The target is a PD-(D/E)XK nuclease family transposase from Desulfotomaculaceae, or possibly one domain of it: MLYLNNLEGKEMEAIAMENPGIKKALTIEQIFLKDKKERRLYELREKAYRDELSALAGARAEGEARGEARGRQEAICKYLEARFGDASLGLQEKVRQYNELEKLDMLINKIYTAASLEEAGAIINGI

The starting binder is a nanobody, numbered sequentially along its chain: QVQLQESGGGLVQPGGSLRLSCAASGSVDSILAMGWYRQAPGKQREQVATINKRGKAYYADSVKGRFTISRDNAKNTVYLQMNSLKPEDTAVYYCNAQYNDSSGDWKQSWGQGTQVTVSS

Backbone model:
Amino acid sequence: MLYLNNLEGKEMEAIAMENPGIKKALTIEQIFLKDKKERRLYELREKAYRDELSALAGARAEGEARGEARGRQEAICKYLEARFGDASLGLQEKVRQYNELEKLDMLINKIYTAASLEEAGAIINGI
Amino acid sequence: QVQLQESGGGLVQPGGSLRLSCAASGSVDSILAMGWYRQAPGKQREQVATINKRGKAYYADSVKGRFTISRDNAKNTVYLQMNSLKPEDTAVYYCNAQYNDSSGDWKQSWGQGTQVTVSS
Repeated sequence: MLYLNNLEGKEMEAIAMENPGIKKALTIEQIFLKDKKERRLYELREKAYRDELSALAGARAEGEARGEARGRQEAICKYLEARFGDASLGLQEKVRQYNELEKLDMLINKIYTAASLEEAGAIINGI
Repeated sequence: QVQLQESGGGLVQPGGSLRLSCAASGSVDSILAMGWYRQAPGKQREQVATINKRGKAYYADSVKGRFTISRDNAKNTVYLQMNSLKPEDTAVYYCNAQYNDSSGDWKQSWGQGTQVTVSS
């Protein structure tokens, strides 16, 4: 809204000088527009403040979800290490790429059923 | 796909040394870990040494202190330096890579193997 005040004012001023009735109407309209601009600026400022608060809350919620995902990733990786040893290191890196809590919870429920590293890989691929 | 080519195997006397190399090609940015396995006649394939993409190395107990795995990121190559070799180290040594395929699925790729023979 930075540069809306230039051309319209000149055009209306020229018309108003040629017609008294239009001149009176333009004066009233200019007062109304000034009040409307001030009200709009206030409303935009309030919206920006509320939008900022919402963005901060969203960022915090995302940080908490990421922390829970990391905890689940580490639990699965510790299981793979205990069960399959160092042979599972690549699969552990794969698990760390999953960040969705629903998928990680599904893995926790299924991964102990794997009889081999290949079966663990198939389970992890399937989520 | 990831393709692997081993080299460096051979015949050596007990107490000797060998250095194995494994060059990776193809989708090398998708590699999650690389390592060495070995299989002696009549035995199951066993893990020897593995290095993850963060550079941390892991070893089977039977080779700790004698074998060292390392990687050259510029050449996409891993090495296995084998010192103080014993007859029980005789096996075909296979390079392995764990990687994400083009569908995002975890897969393994294996080299053709290189023979290491330790005998007096």

Every structure and binding outcome here is a computer prediction, and none has been measured in the lab.

Does Q98L do anything to the predicted binding of the starting design, our initial template? Yes, it weakens it greatly. The nanobody's Gln98, in CDR3, hydrogen bonds to the backbone of target Ala87, Gly90 and Leu91 and rests against Gly90. With leucine there, no reliable binding pose emerges. Leucine is similar in size but has no amide, so those hydrogen bonds are probably what is missing.

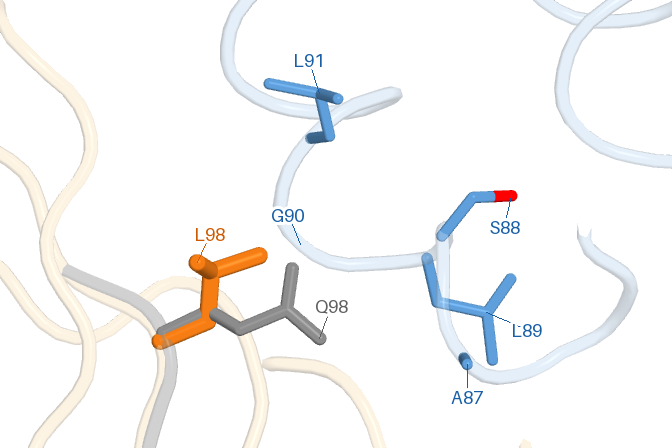
Q98L overlaid on the template's pose near target Ala87 to Leu91, with the old side chain gray, the new one orange and the target's residues blue. Throughout, dashed lines are the polar contacts of just the one model drawn; the text follows the consensus of the predictions, so the two can differ.

Is D105P+W106D predicted to bind less or more avidly than the template? Far less avidly, with no convincing pose. In CDR3, Asp105 touches target Asn125, while Trp106 lies against target Leu91, Lys94, Leu117 and Gly121 and hydrogen bonds to Asn125 through its backbone. A small, charged aspartate seems a poor substitute on this largely nonpolar patch, though proline could also distort the loop.

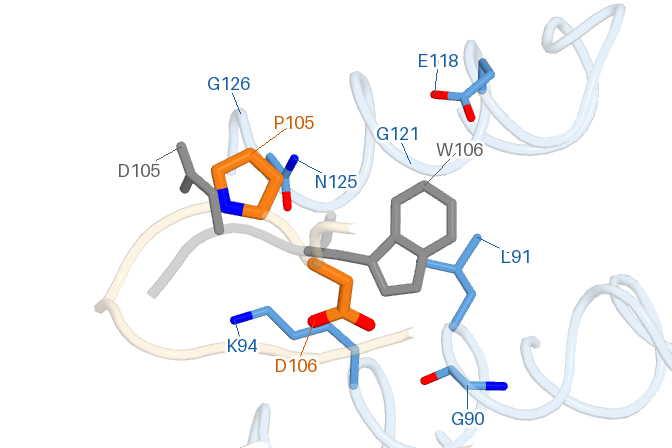
D105P+W106D overlaid on the template's pose near target Leu91, Lys94, Gly121 and Asn125.

Is predicted binding impaired by G104N? Not at all; it's enhanced. This CDR3 position makes a backbone hydrogen bond to target Lys94 as either glycine or asparagine, so the contacts don't explain the gain. G104N joins the template.

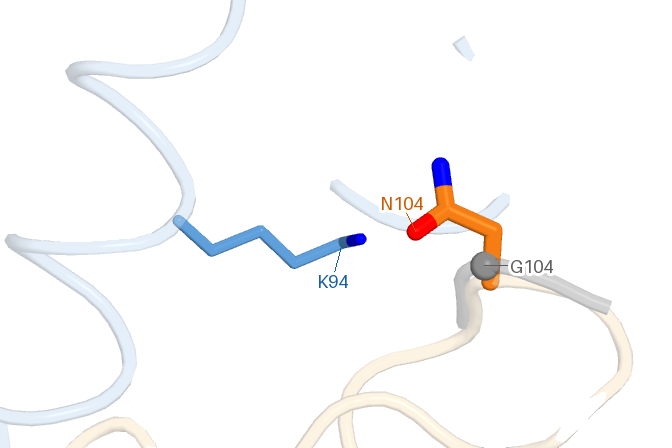
G104N beside target Lys94.

Does L32G+Y58W+Q98E+D105N change predicted binding at all? Yes, it weakens it severely, and the nanobody finds no dependable pose. Glycine removes the CDR1 leucine that sits against target Gly90, Glu93 and Lys94. Glutamate at 98 cannot donate hydrogen bonds to the target's backbone as glutamine can. Either could be costly, but the CDR2 contact of Tyr58 with target Asp86 and Leu89 is altered too, as is position 105, so blame can't be assigned.

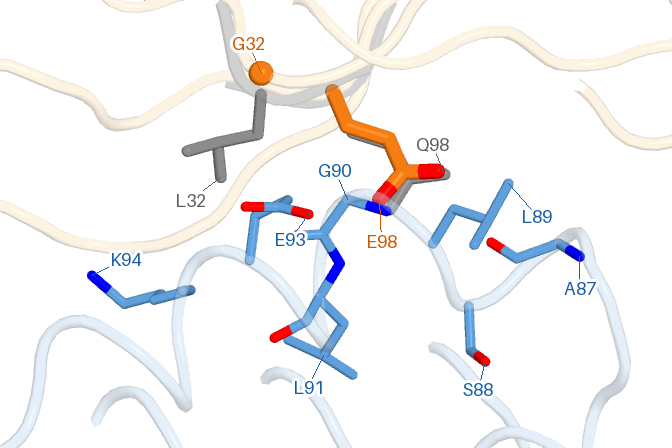
L32G and Q98E overlaid on the template's pose near target Ala87, Gly90, Leu91, Glu93 and Lys94.

Should we expect L32R+R54G to bind less or more avidly than the template? Much less avidly, and no trustworthy pose is found. Glycine removes the salt bridge from Arg54 in CDR2 to target Glu93, along with its possibly unfavorable proximity to target Arg96. Meanwhile, arginine at 32 puts a positive charge where leucine touched target Lys94. Both changes are plausible culprits.

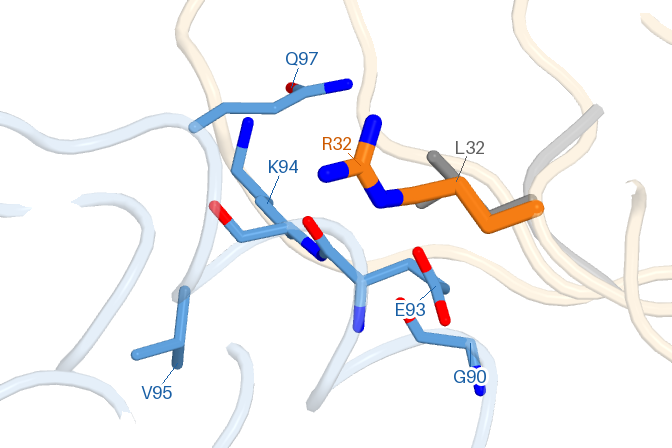
L32R overlaid on the template's pose near target Gly90, Glu93 and Lys94.

Does W106Y impair predicted binding? Yes, it does. Tyrosine keeps the contacts with target Leu91, Lys94 and Gly121, as well as the backbone hydrogen bond to Asn125, but it no longer reaches Leu117. The patch appears to need the broader ring system of tryptophan.

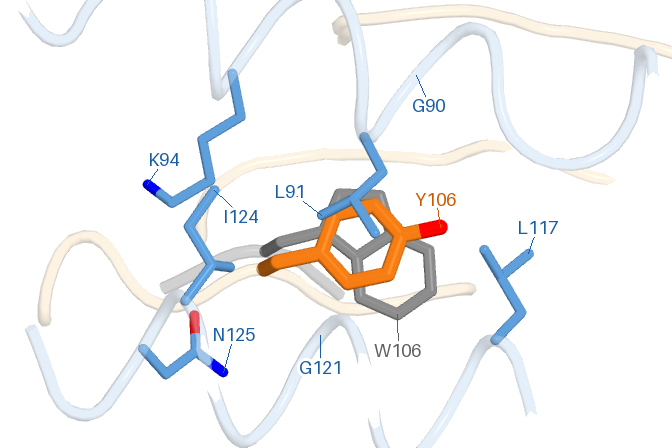
W106Y among target Leu91, Lys94, Leu117, Gly121 and Asn125.

Does R54L+Y58G+Y59L+Q98L have any effect on predicted binding? Yes, it weakens it sharply, leaving no credible pose. CDR2 gives up the arginine that pairs with target Glu93, the ring that meets Asp86 and Leu89, and a tyrosine that only grazes Asp86. Q98L was already very damaging alone, so this design says little about the CDR2 mutations.

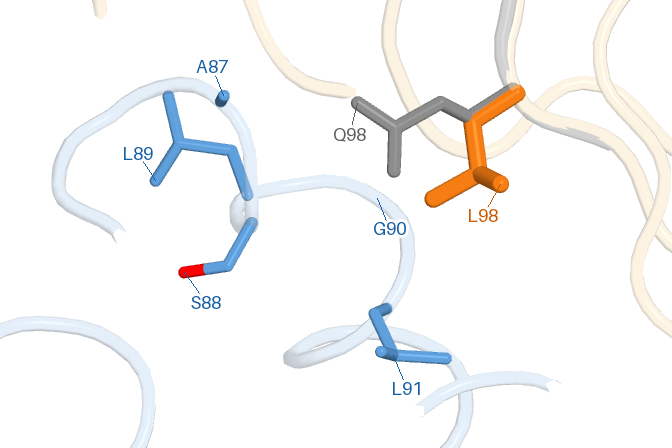
Q98L overlaid on the template's pose near target Ala87 to Leu91.

Is the N100W design expected to bind less or more avidly than the template? Far less avidly. Asn100 in CDR3 hydrogen bonds to target Lys94 and Gln97, whereas tryptophan only brushes them. The nanobody's Asn104 picks up another hydrogen bond to Lys94, which evidently doesn't compensate. Position 100 seems to call for a compact polar group.

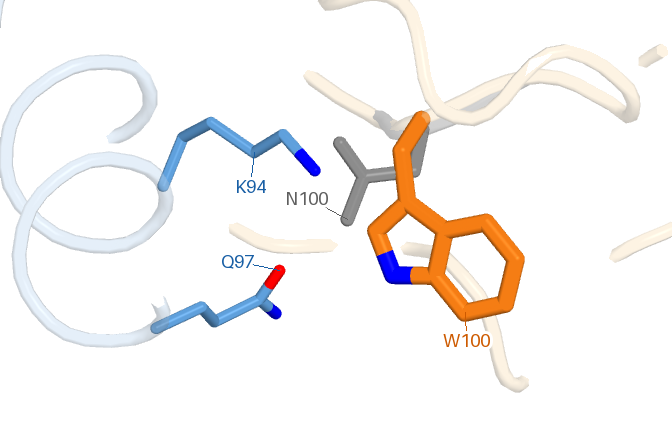
N100W beside target Lys94 and Gln97.

Is predicted binding harmed by L32V+N100G? Yes, badly, and no reliable pose remains. Valine is hydrophobic like leucine but has less reach toward target Gly90, Glu93 and Lys94. Glycine has no side chain to hydrogen bond with target Lys94 and Gln97. The loss may come from either mutation or both.

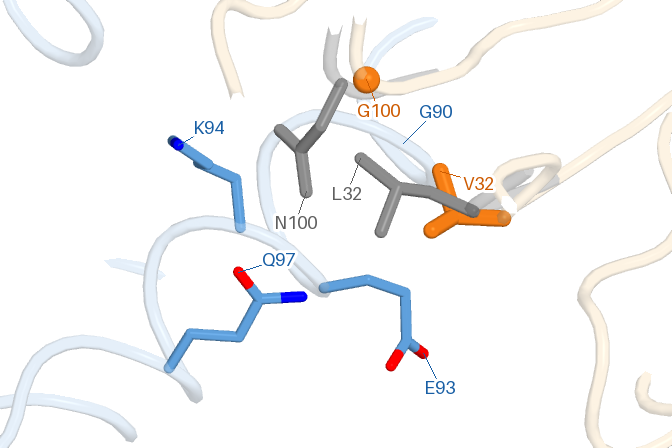
L32V+N100G near target Gly90, Glu93, Lys94 and Gln97.

Does K53N+R54I+Y59R+D105G do anything to predicted binding? Yes, it weakens it greatly. Ile54 makes no lasting contact, so the salt bridge to target Glu93 is gone, and Gly105 only skims target Lys94 and Asn125. Positions 53 and 59 are marginal contacts before and after. Elsewhere, the nanobody's Ala33 loses its packing against target Leu89, while its framework Gln47 gains contact with Ala87 and its Asn104 bonds to Lys94. The lost salt bridge is a reasonable suspect, though it isn't tested alone.

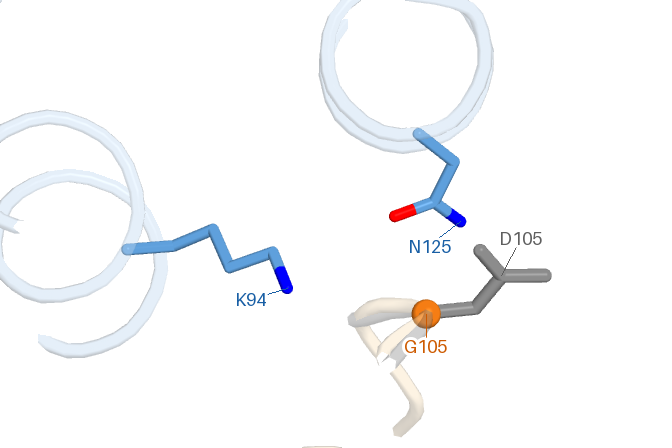
D105G beside target Lys94 and Asn125.

Does the prediction have V28I+D29S+D105N+K107R binding less or more avidly than the template? Far more avidly. The CDR1 positions 28 and 29 have no stable target contact either way. In CDR3, Asn105 touches target Asn125 as aspartate did, and Arg107 just grazes it. The nanobody's Gln47 now meets target Asp86 and its Asn104 adds a hydrogen bond to Lys94, while its Ala33 loses packing against Leu89.

These modest shifts don't readily explain so large a gain. Removing two negative charges might help, or the loops might settle better, but no one mutation can take the credit. All four enter the template.

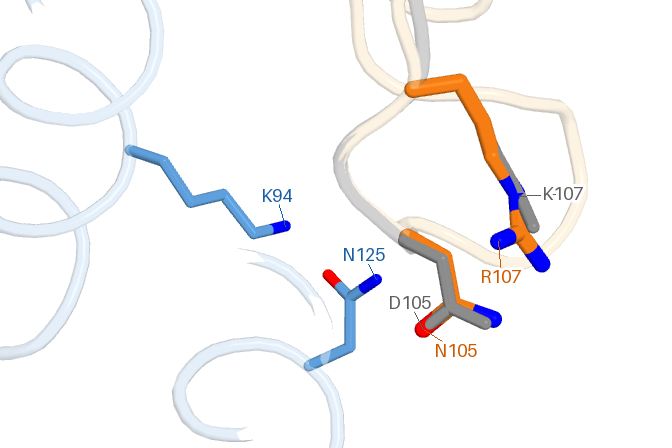
D105N and K107R near target Lys94 and Asn125.

Is predicted binding impaired by Q98F+N105S? Yes, severely, with no convincing pose. Serine shortens the side chain facing target Asn125, and phenylalanine puts a bulky ring where glutamine bonded to the backbone of target Ala87, Gly90 and Leu91. Every replacement of Gln98 so far has come with a lost pose, which points toward that position.

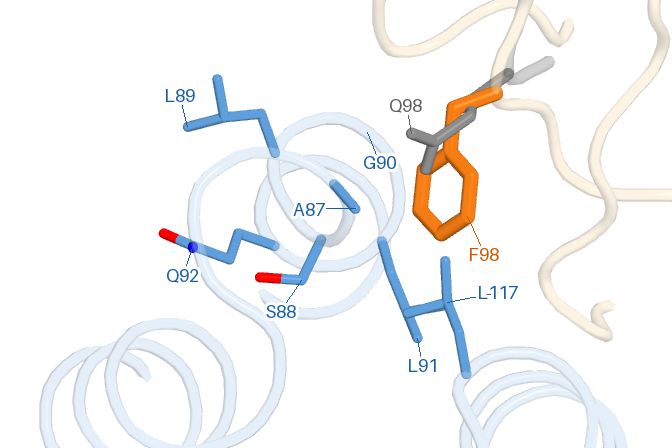
Q98F overlaid on the template's pose near target Ala87 to Gln92 and Leu117.

Does T50V+Y58W+N100W+N105S make any difference to predicted binding? Yes, it weakens it greatly, and no pose can be trusted. Thr50 and Tyr58 in CDR2 both lean on target Leu89, and Asn105 touches target Asn125. N100W, which gives up the hydrogen bonds to target Lys94 and Gln97, was very costly alone and may account for much of this result.

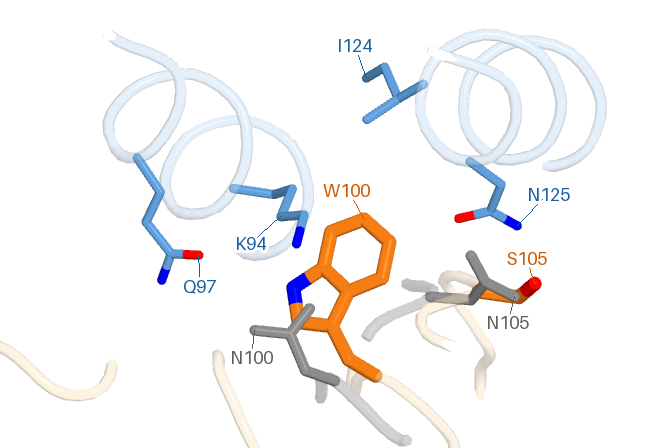
N100W and N105S near target Lys94, Gln97 and Asn125.

Is N100D+S102I predicted to bind less or more avidly than the template? About equally avidly. Asp100 turns the hydrogen bond with target Lys94 into a salt bridge and keeps the bond to Gln97. Position 102 in CDR3 has no consistent target contact as serine or isoleucine, and the nanobody's Trp106 adds contact with target Glu118. The chemistry looks suitable but brings no clear net gain, so the template stays.

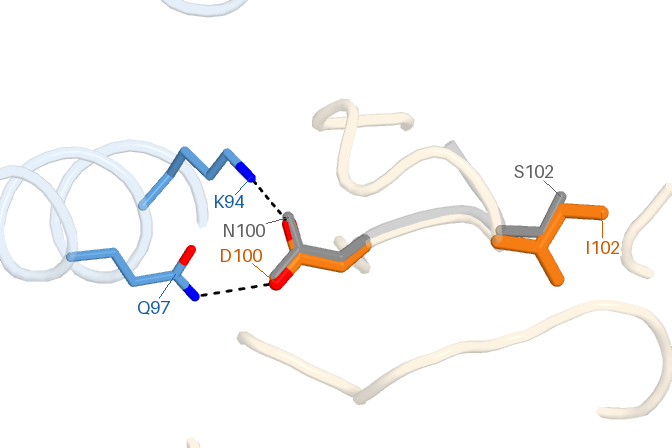
N100D+S102I near target Lys94 and Gln97.

Does A57I+N100D impair predicted binding? Not at all; it improves it. Asp100 again pairs with target Lys94 and bonds to Gln97, while position 57 in CDR2 makes no lasting contact before or after. The nanobody's Gln47 gains hydrogen bonds to the backbone of target Asp86 and Ala87 and nestles against Ala87, while its Tyr58 loses contact with Leu89.

The previous design had the same salt bridge without a gain. Ile57 may therefore help indirectly, or Ile102 may have masked a benefit of Asp100. Both A57I and N100D are carried forward.

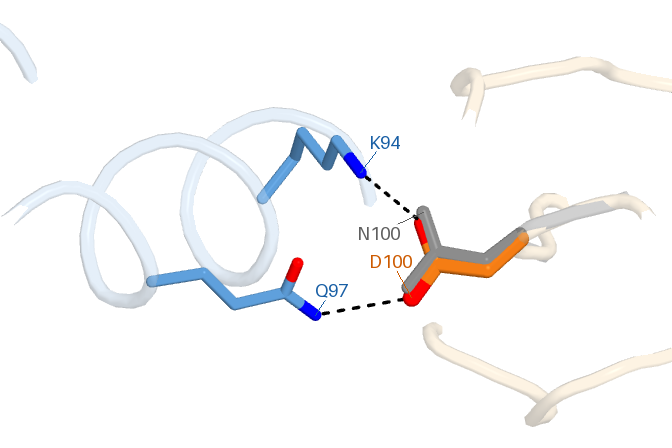
N100D beside target Lys94 and Gln97.

Does N105W do anything to predicted binding at all? Not really, it's about neutral. Tryptophan rests against target Asn125 just as asparagine does. This position apparently has room for a large ring but gains little from it, so the template keeps Asn105.

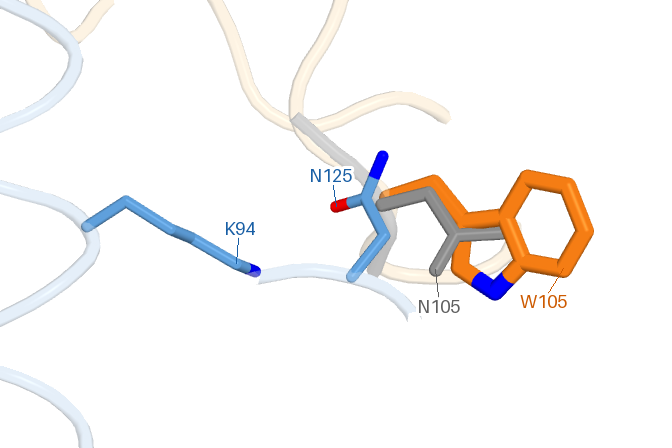
N105W beside target Lys94 and Asn125.

Should L32A+A33S+T50I+N105G bind less or more avidly than the template, by prediction? Much less avidly, with no dependable pose. Alanine trims the leucine lying against target Gly90, Glu93 and Lys94, and glycine removes the side chain touching Asn125. Positions 33 and 50 both change beside target Leu89, which Ala33 only grazes. Every design that replaces Leu32 fares very poorly, suggesting that it matters, although it never changes alone.

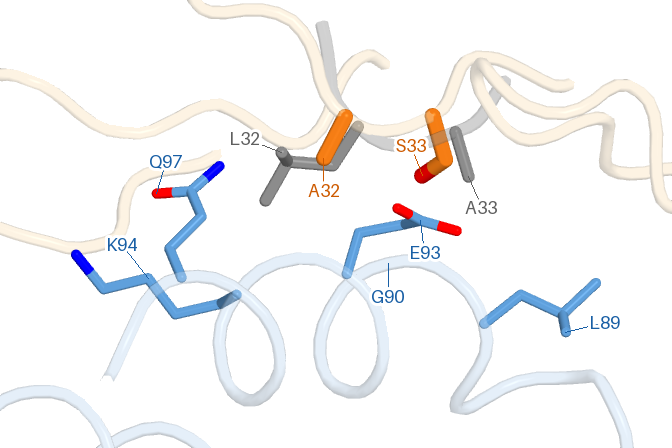
L32A and A33S near target Leu89, Gly90, Glu93 and Lys94.

Is predicted binding impaired by N52P+W106Y? Yes, heavily. Asn52 in CDR2 touches and hydrogen bonds to target Glu93, whereas proline contacts Leu89 instead. The nanobody's nearby Arg54 also stops packing against target Glu93 and Arg96. Tyr106 falls short of target Leu117 and Glu118, and a new contact between the nanobody's Asp100 and target Lys94 doesn't make up for these losses. W106Y already hurt on its own, and disturbing CDR2 probably adds to the damage.

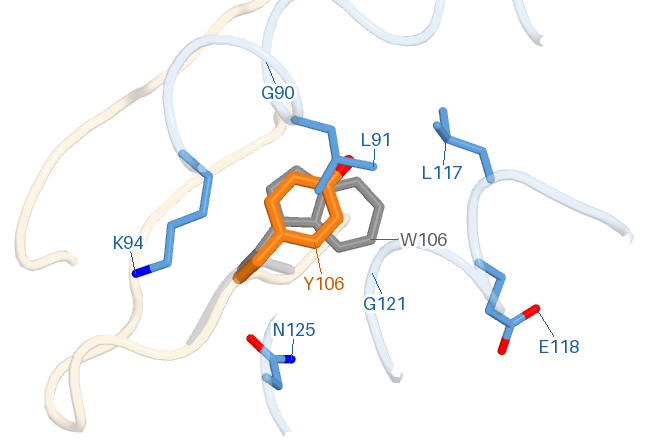
W106Y among target Leu91, Lys94, Leu117, Glu118, Gly121 and Asn125.

The best design overall carries V28I+D29S+A57I+N100D+G104N+D105N+K107R. It is predicted to bind far better than the starting nanobody, with a confidently modelled interface.

Its sequence is: QVQLQESGGGLVQPGGSLRLSCAASGSISSILAMGWYRQAPGKQREQVATINKRGKIYYADSVKGRFTISRDNAKNTVYLQMNSLKPEDTAVYYCNAQYDDSSNNWRQSWGQGTQVTVSS

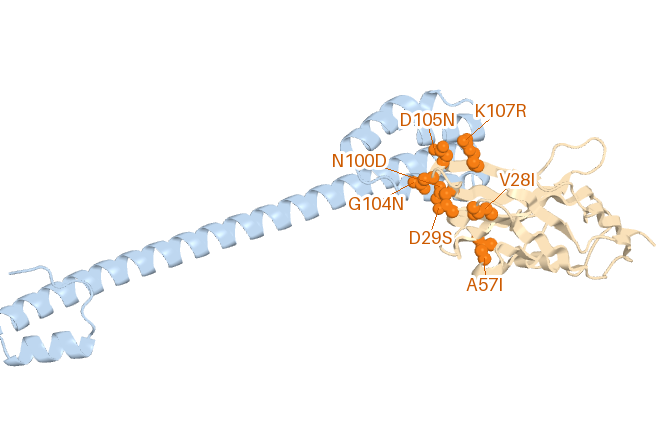
The whole final complex, with the target pale blue, the binder pale orange and the side chains that differ from the start as orange spheres.

On this helical surface, the predictions favor a binder anchored by CDR3. They favor glutamine at 98 to hydrogen bond with the backbone of target Ala87, Gly90 and Leu91, and tryptophan at 106 to span target Leu91, Lys94, Leu117, Glu118 and Gly121. Position 100 does best with a short polar side chain facing target Lys94 and Gln97, aspartate in the best design, and asparagine at 104 offers further hydrogen bonding to Lys94. Position 105 is more forgiving, accepting asparagine or tryptophan.

The evidence elsewhere is less direct, since those positions change only in combination or not at all. It supports keeping the binder's Leu32 against target Gly90, Glu93 and Lys94, and its Asn52 and Arg54 as polar and charged partners for Glu93. Around the edges, the binder's Gln47 bonds to the backbone of target Asp86 and Ala87, its Thr50 meets Leu89, and its Gln108 bonds to Glu118.

The predictions argue against nonpolar or acidic replacements at 98, a bulky ring at 100 and a smaller side chain at 106. More tentatively, they also disfavor shrinking or charging position 32, putting proline at 52 and removing the positive charge at 54.